Biochemist: The target is an SCP domain-containing protein from Paracoccaceae: MRGKIWTAAIAATVVVLSAASAEACSRAVPAKAVKTQVPAKGIDQDLLEAAIRVEVNYHRCRVGLSELGDAGNGLARQAHAHSKWMAKTGQLAHKSTVAGRATLMQRIKKSGVRFRTGSENIGMVHRYQVDNRRFRIIDANSCAFVSTKGEPLPAHSYATLARHIVTLWMESPGHRKNILDRNAKAVSSAIAFEPKADFCGRFWITQNFIG

The starting minibinder is: MLYVKVDEKQYRRLLKLLGKFSGYEFIIKQIPKETEKGEQYIFEFYIRGLKKSNLEKYFEVEEL

A model of the two together, with the target as the first chain:
């Protein structure tokens, strides 16, 4: 008398995870962001912010990080004010001269968001798609920039601006670290236009992360 | 082909000089750089259709 010892063989099923396709990490933006050039006045900040967040979340997905949410209107307004300060002064700086919101921490606190951590990317992008391509200036006063084939270079759309600035940040180790921060939960971004910059103007961009 | 690397201050000066010529083509690369003084942009110009002597009085020019 004594029972059999049941040895449960655990069959280790090797689940071969297929490599995610590029479509598994979404990069789709609203059609309006693709079709609309960013204007000098009356910029649709919500559309821009959405396009930038798509680009950020694409890169986060590619390395297995969770998506960032919208950090809310309070932080977006602070990012916009900082972009305006940069556009007005021509200074690429995290610290401004604006009393009560000169530092990133002051701006995040003034936004009213709850947070444990915060970080910032800043940058600038030419109005026209002149970067990283061969072109000629036909007439700078009329904004006539042409490819080597004589085709006009377009102004940035919301989609092309968003992709360009996030690409530049991803190519910079410090900026890339902020985008790929595991502690980040949400992001807001905003731009301002500098009309008298070379190549018929440029956009100044502030991007704030909170976690 | 000519190569010129400039900071933000020299970028505006280089563009003013380039505006005196015609018939050239160029590529501009914006390179964000973190320095001890903070953030800045470096601009790389790759220029076809000019001679080194057109620019070298004011800029450090490399012939590629």
């Amino acid at each position: 008398m004594r029972g059999k010892i049941w040895t449960a063989a655990i069959a280790a099923t090797v689940v071969v995870l297929s490599a995610a396709s590029a479509e598994a990490c979404s990069r789709a933006v609203p059609a309006k962001a693709v079709k609309t050039q960013v204007p000098a006045k009356g910029i649709d900040q919500d559309l821009l912010e959405a396009a930038i967040r798509v680009e950020v979340n694409y890169h986060r997905c590619r390395v297995g990080l969770s998506e960032l949410g919208d950090a809310g209107n309070g932080l977006a307004r602070q990012a916009h004010a900082h972009s305006k300060w940069m556009a007005k002064t021509g200074q690429l700086a995290h610290k401004s001269t604006v009393a009560g919101r000169a530092t990133l921490m002051q701006r995040i606190k003034k936004s009213g968001v709850r947070f444990r951590t915060g970080s910032e990317n800043i940058g600038m992008v030419h109005r026209y798609q002149v970067d990283n391509r061969r072109f000629r200036i036909i007439d700078a006063n009329s904004c006539a920039f042409v490819s080597t084939k004589g085709e006009p270079l377009p102004a940035h759309s919301y989609a092309t601006l968003a992709r360009h600035i996030v690409t530049l940040w991803m190519e910079s180790p410090g900026h890339r670290k902020n985008i790929l921060d595991r502690n980040a939960k949400a992001v807001s971004s905003a731009i301002a236009f500098e009309p008298k910059a070379d190549f018929c103007g440029r956009f100044w961009i502030t991007q704030n992360f909170i976690g | 082909m000519l190569y010129v690397k400039v900071d933000e201050k020299q970028y505006r000066r280089l563009l003013k000089l380039l505006g005196k010529f015609s018939g050239y083509e160029f590529i501009i690369k914006q390179i964000p750089k973190e320095t001890e003084k903070g953030e800045q942009y470096i601009f790389e110009f790759y220029i076809r259709g000019l001679k080194k002597s057109n620019l070298e009085k004011y800029f450090e020019v490399e012939e590629l």

All structures and binding outcomes discussed here are computed predictions, not measurements.

In the first round, is predicted binding better after Ile27→Ala in the binder, or not?

Structural biologist: Not better. It's predicted to be worse. Ile27, on the binder's second strand, rests against target Asn132, Arg133 and Arg134. With alanine, no reliable bound arrangement emerges, perhaps because a methyl group covers too little of that stretch. Isoleucine stays.

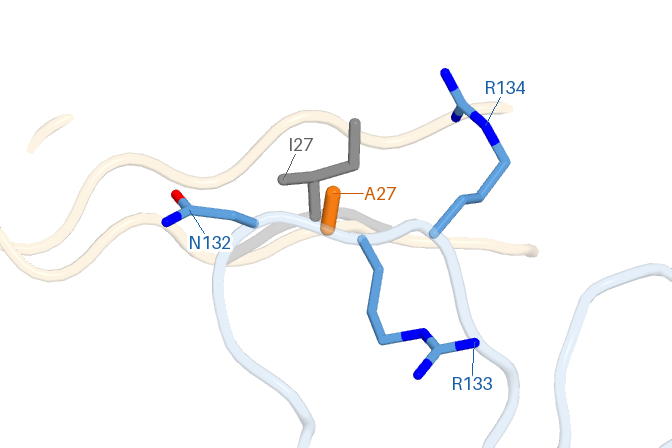
Binder Ile27→Ala beside target Asn132, Arg133 and Arg134, with the old side chain gray, the new one orange and target residues blue. These views use one predicted model apiece and draw its polar contacts as dashes; the discussion ignores those that don't recur across predictions.

Biochemist: Would you label Tyr41→Ala a gain, a loss or neutral for binding?

Structural biologist: A large predicted gain. Tyr41, on the binder's third strand, contacts target Leu92, Gly123 and Met124 and hydrogen-bonds to the Met124 backbone. Alanine only grazes this patch. However, binder Gln30 leaves target His126 and Asp131 to bond with the Met124 backbone, and binder Pro32 reaches target Leu168 and Ser172. Removing the ring probably lets the neighboring strand settle closer. This becomes the best design so far.

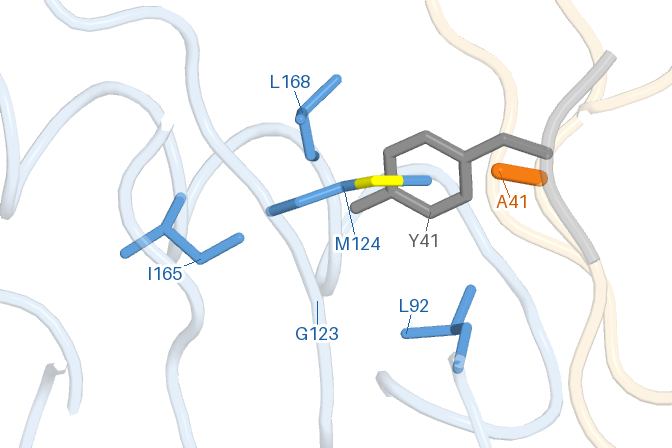
Binder Tyr41→Ala near target Leu92, Gly123 and Met124.

Biochemist: Is Phe26→His likely to harm binding?

Structural biologist: Yes, it's predicted to be harmful. Both second-strand residues pair backbone to backbone with target Phe135 and touch its side chain and Ile137. Histidine adds a hydrogen bond to that backbone but loses target Phe199. A polar ring probably suits this hydrophobic patch poorly, so phenylalanine stays.

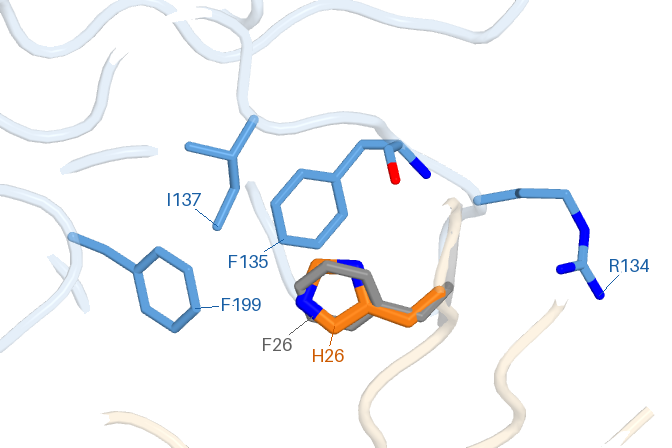
Binder Phe26→His near target Phe135, Ile137 and Phe199.

Biochemist: Should Glu8→Asp bind worse than the best design so far?

Structural biologist: No, it's expected to bind about the same. On the binder's first helix, the shorter acid loses contact with target Met124 but retains the salt bridge to target Arg202, which may matter more. The substitution isn't kept.

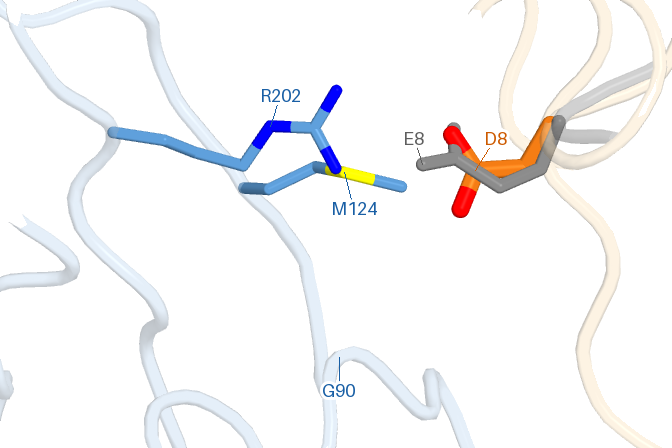
Binder Glu8→Asp near target Met124 and Arg202.

Biochemist: Is the Gln30→Asp variant a weaker or stronger partner?

Structural biologist: Far weaker, by prediction. The binder's second-strand Gln30 hydrogen-bonds to the backbone of target Met124 and leans on Leu168. The variant cannot be placed confidently. Aspartate is shorter, lacks the amide's hydrogen-bond donor and may bring charge into nonpolar surroundings. Glutamine stays.

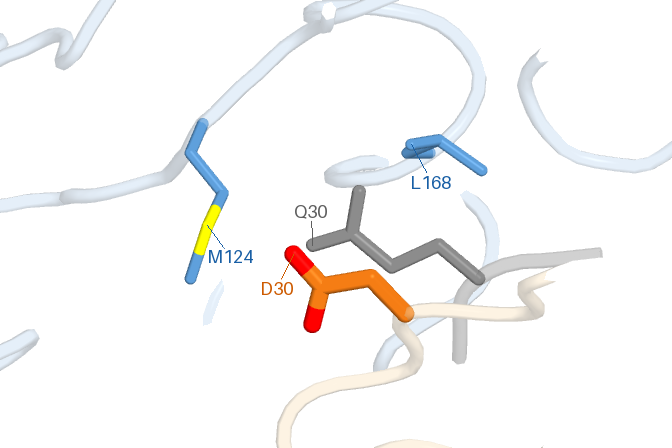
Binder Gln30→Asp near target Met124 and Leu168.

Biochemist: Is binding better after Ile27→Trp, or not?

Structural biologist: No, it's predicted to be far worse. Isoleucine's fit along target Asn132, Arg133 and Arg134 gives way to an uncertain complex. Since alanine also does worse, this loop may prefer a medium-sized, branched side chain. Isoleucine is retained.

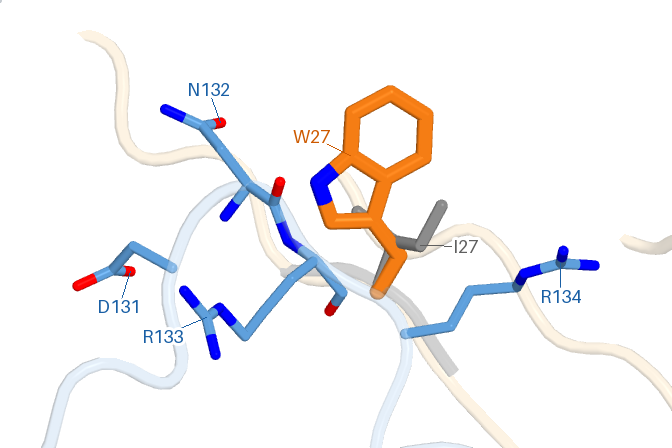
Binder Ile27→Trp near target Asn132, Arg133 and Arg134.

Biochemist: Is Leu15→His a gain, a loss or neutral?

Structural biologist: Neutral in the predictions. Either residue on the binder's first helix lies against target Asp198 and Phe199. Histidine adds a hydrogen bond to Asp198, and binder Tyr11 gains contact with both target residues. The cost of stripping water from histidine may offset those additions. Leucine stays.

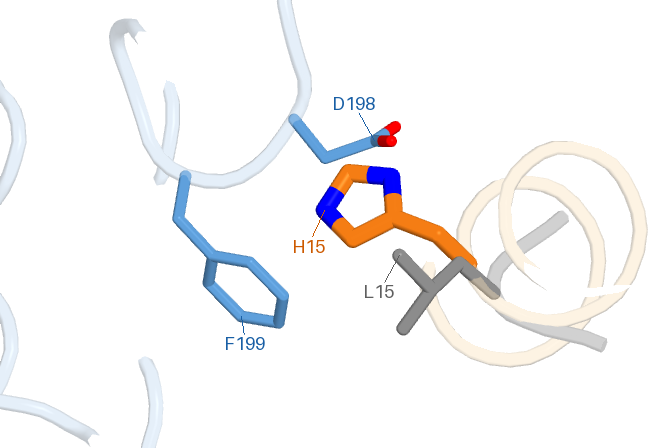
Binder Leu15→His near target Asp198 and Phe199.

Biochemist: Is Glu39→Lys likely to be harmful?

Structural biologist: Yes, the predicted harm is large. Glu39, on the binder's third strand, hydrogen-bonds to target His94 and His175 while touching Leu92 and Ile122. Lysine yields no dependable complex. It reverses the charge and cannot accept hydrogen bonds as a carboxylate does, which plausibly leaves the histidines without a partner. Glutamate stays.

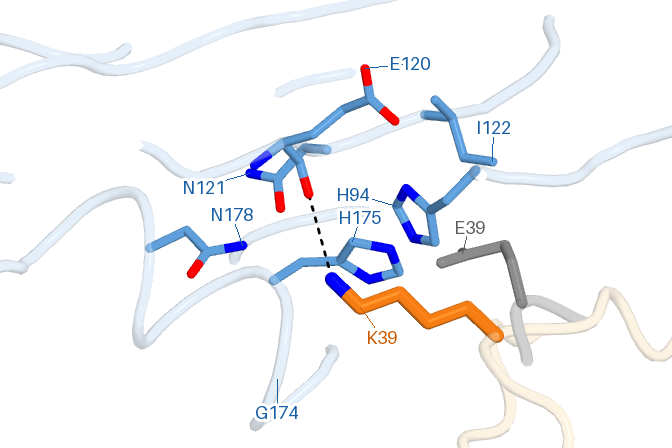
Binder Glu39→Lys near target His94, Ile122 and His175.

Biochemist: In deciding what to keep, should we expect Tyr24→Phe/Glu25→Trp/Glu34→His to bind worse than the best design so far?

Structural biologist: No, predicted binding is about the same. Binder loop position 24 only brushes the target either way. On the second strand, Trp25 keeps glutamate's contacts with target Arg134 and Arg136 and adds Thr148. Binder His34 engages target His94, Gly174 and His175, which glutamate hardly reaches, and hydrogen-bonds to His94. Meanwhile, binder Arg48 leaves target Arg134. The added contacts bring no net benefit, though individual effects could cancel. None of these substitutions is kept.

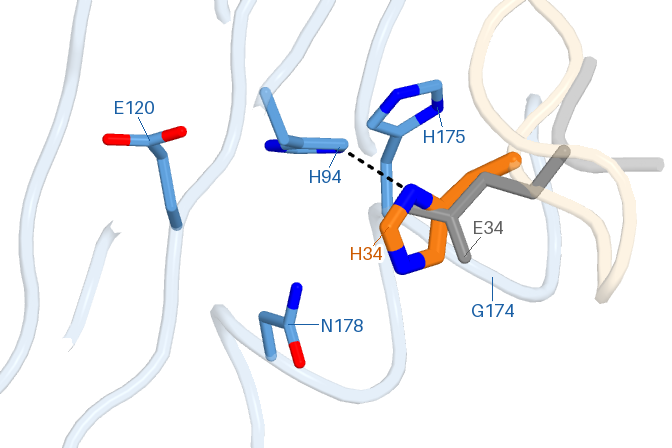
Binder Glu34→His near target His94, Gly174 and His175.

Biochemist: Does Pro32→Leu make a weaker or stronger partner?

Structural biologist: Stronger, as modelled. This second-strand position keeps its contact with target Leu168 and its backbone hydrogen bond to Ser172, and leucine also reaches target Gly123. Binder Glu39 now nestles against target His94, and binder Ala41 against target Met124. Leucine probably fills the hydrophobic space better, and it generally suits a strand better than proline. It joins Ala41 in the best design so far.

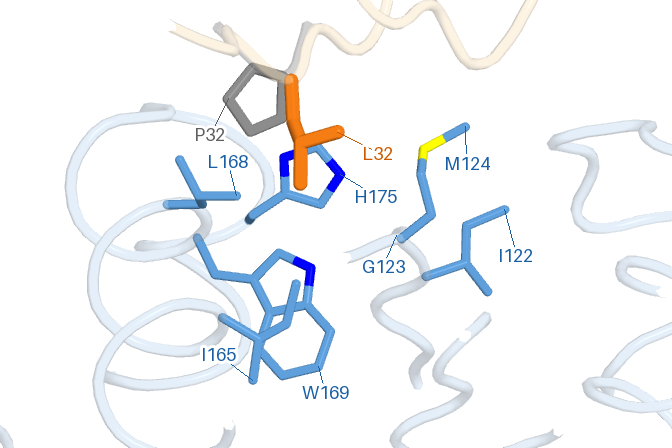
Binder Pro32→Leu near target Gly123, Met124 and Leu168.

Biochemist: Is binding better after Ile27→Tyr?

Structural biologist: No, it's predicted to be worse. Tyrosine touches target Asn132, Arg133 and Arg134 just as isoleucine does, but binder Ala41 loses target Met124. The ring may shift how the binder sits, though the contacts don't settle that. Isoleucine stays.

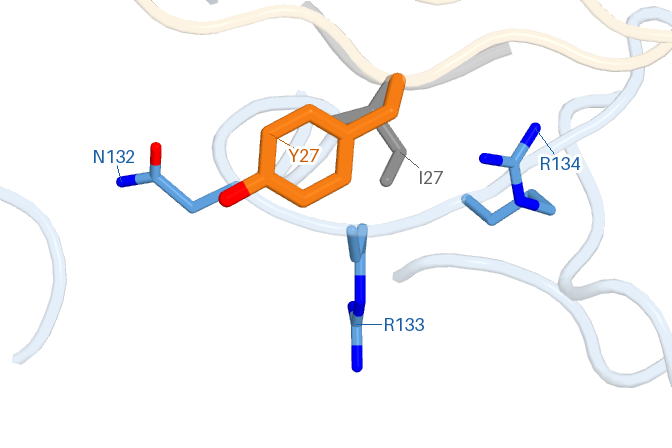
Binder Ile27→Tyr near target Asn132, Arg133 and Arg134.

Biochemist: How would you label Glu8→Lys/Glu39→Lys/Phe43→Asp: gain, loss or neutral?

Structural biologist: A large predicted loss, with no trustworthy placement on the target. Lysines replace the acids that pair with target Arg202 and with target His94 and His175. Binder Phe43, on the third strand, has no consistent target contact, though aspartate there might disturb the fold. Glu39→Lys was very damaging alone and could suffice, but this round cannot apportion blame. All three are dropped.

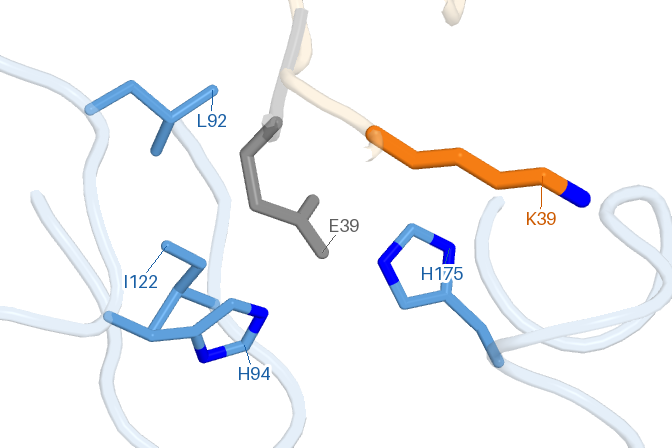
Binder Glu39→Lys near target Leu92, His94, Ile122 and His175.

Biochemist: Is Phe26→Ile likely to hurt binding?

Structural biologist: No, it's predicted to be neutral. Isoleucine preserves the backbone bond to target Phe135 and the packing with Phe135 and Ile137. Like histidine, it loses target Phe199, suggesting that histidine's problem is polarity rather than that missing contact. The best design so far is unchanged.

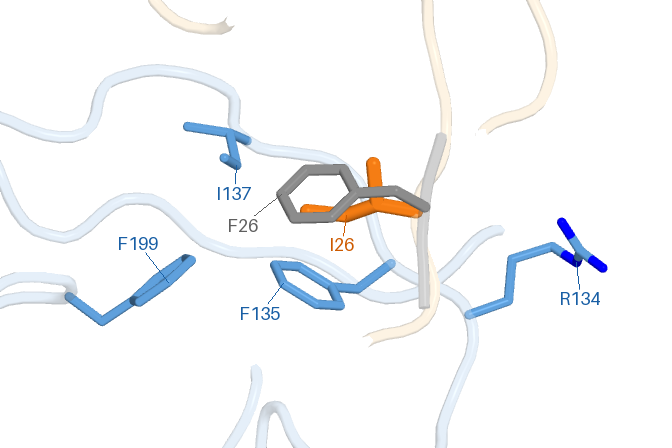
Binder Phe26→Ile near target Phe135, Ile137 and Phe199.

Biochemist: With binder Leu32 in place, should Ile27→Trp bind worse than the best design so far?

Structural biologist: Yes, it's expected to be far worse. Tryptophan keeps isoleucine's neighbors and adds a hydrogen bond to the backbone of target Asn132. Yet binder Ala41 loses target Met124, and binder Arg48 no longer lies against target Arg134. Its bulk may compromise the wider fit, and it isn't kept.

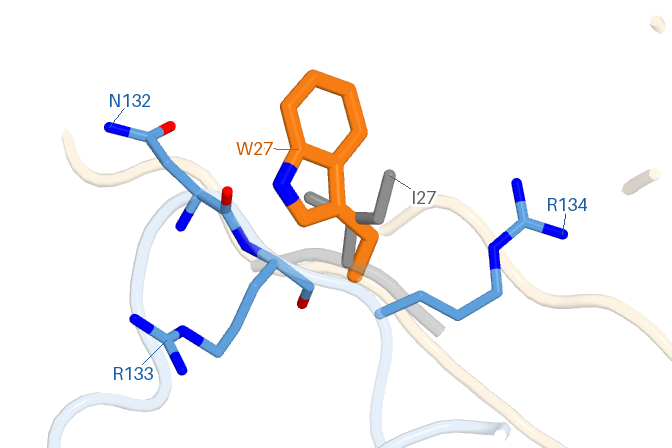
Binder Ile27→Trp beside target Asn132, Arg133 and Arg134.

Biochemist: And is Glu8→Asp weaker or stronger on this background?

Structural biologist: Apparently neither, in the predictions. Both acids form the salt bridge with target Arg202, again suggesting that length matters little here. Glutamate stays.

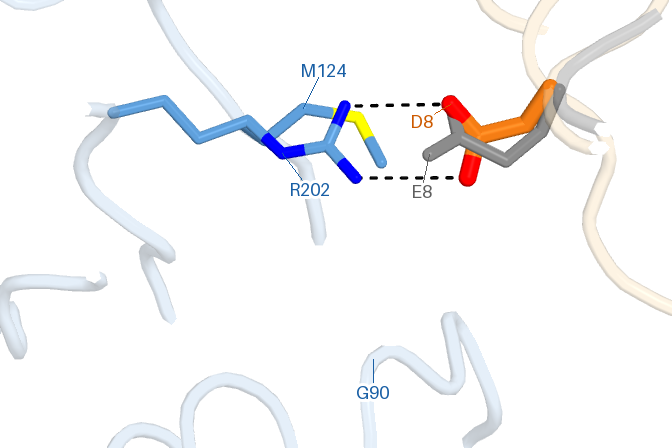
Binder Glu8→Asp beside target Gly90, Met124 and Arg202.

Biochemist: Is binding better after Tyr11→Lys/Phe26→Ile/Arg48→Phe, or not?

Structural biologist: Better, yes, as computed. On the binder's first helix, Lys11 retains tyrosine's hydrogen bond to target His126, adds contact with Asp198 and Phe199, and forms a salt bridge with Asp198, although it approaches the target's positive Arg202. Binder Ile26 holds target Phe135 and Ile137 but gives up Phe199. On the third strand, Phe48 lies against target Arg134 without arginine's like charge, and binder Glu25 gains a salt bridge to Arg134.

Phe26→Ile alone was neutral, so better charge matching around positions 11 and 48 is a plausible cause, but neither substitution is tested separately. All three are carried forward.

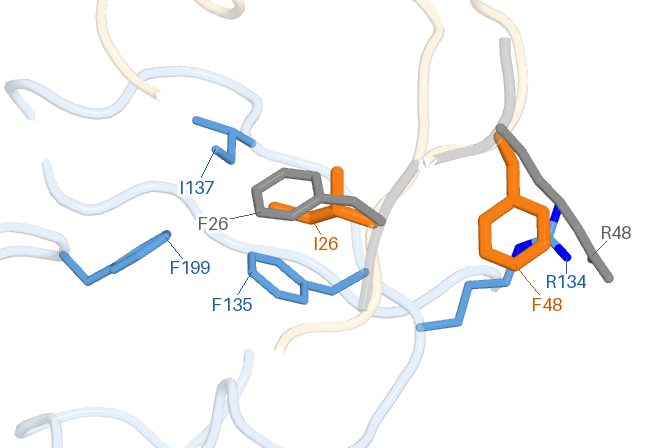
Binder Phe26→Ile/Arg48→Phe near target Arg134, Phe135, Ile137 and Phe199.

Biochemist: Is Lys29→Arg a gain, a loss or neutral?

Structural biologist: Neutral, by prediction. This second-strand lysine only skims target Asn132, and arginine adds just a glancing contact with target Glu171. The position seems too peripheral for such a conservative change to matter. Lysine stays.

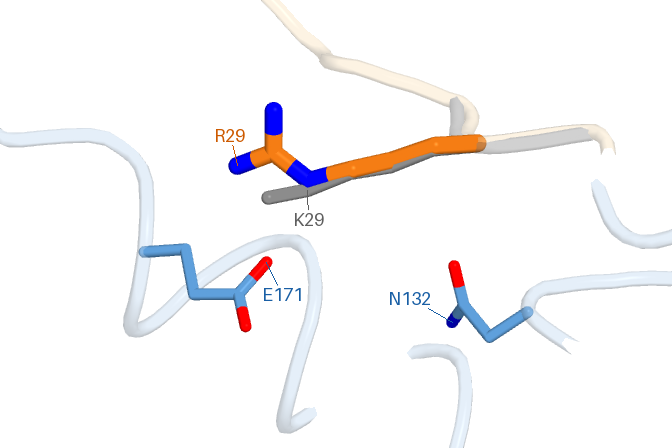
Binder Lys29→Arg near target Asn132 and Glu171.

Biochemist: Which design is best overall?

Structural biologist: The one carrying Tyr11→Lys/Phe26→Ile/Pro32→Leu/Tyr41→Ala/Arg48→Phe. It has a confidently modelled interface and is predicted to bind far better than the start.

Its sequence is: MLYVKVDEKQKRRLLKLLGKFSGYEIIIKQILKETEKGEQAIFEFYIFGLKKSNLEKYFEVEEL

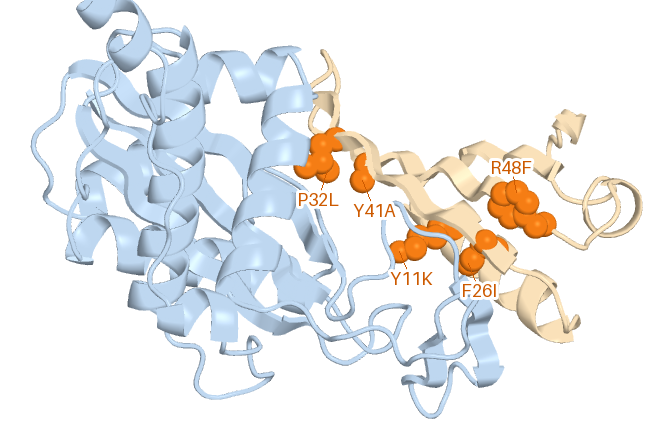
The final complex, with the target pale blue, the binder pale orange and side chains that differ from the start as orange spheres.

Biochemist: What does this target want from a binder?

Structural biologist: The predictions favor a strand whose positions 26 and 28 pair with the backbone of target Phe135 and Asn132 while presenting hydrophobic side chains. Phenylalanine or isoleucine serves at 26, and isoleucine is the best tried at 27. Further along, they favor binder Gln30 for the backbone of target Met124, leucine at 32 against target Leu168, a small residue at 41, and binder Glu39 for target His94 and His175.

Around that center, either acid at binder position 8 suits target Arg202. Lysine at 11 near target Asp198 and phenylalanine at 48 beside target Arg134 are favored, though only tested in combination.

The predictions argue against alanine or large aromatics at binder position 27, histidine at 26, aspartate at 30, lysine at 39 and tyrosine's bulk at 41. An extra hydrogen bond alone is no reason to expect better binding: the side chain also has to match its surroundings in size and polarity.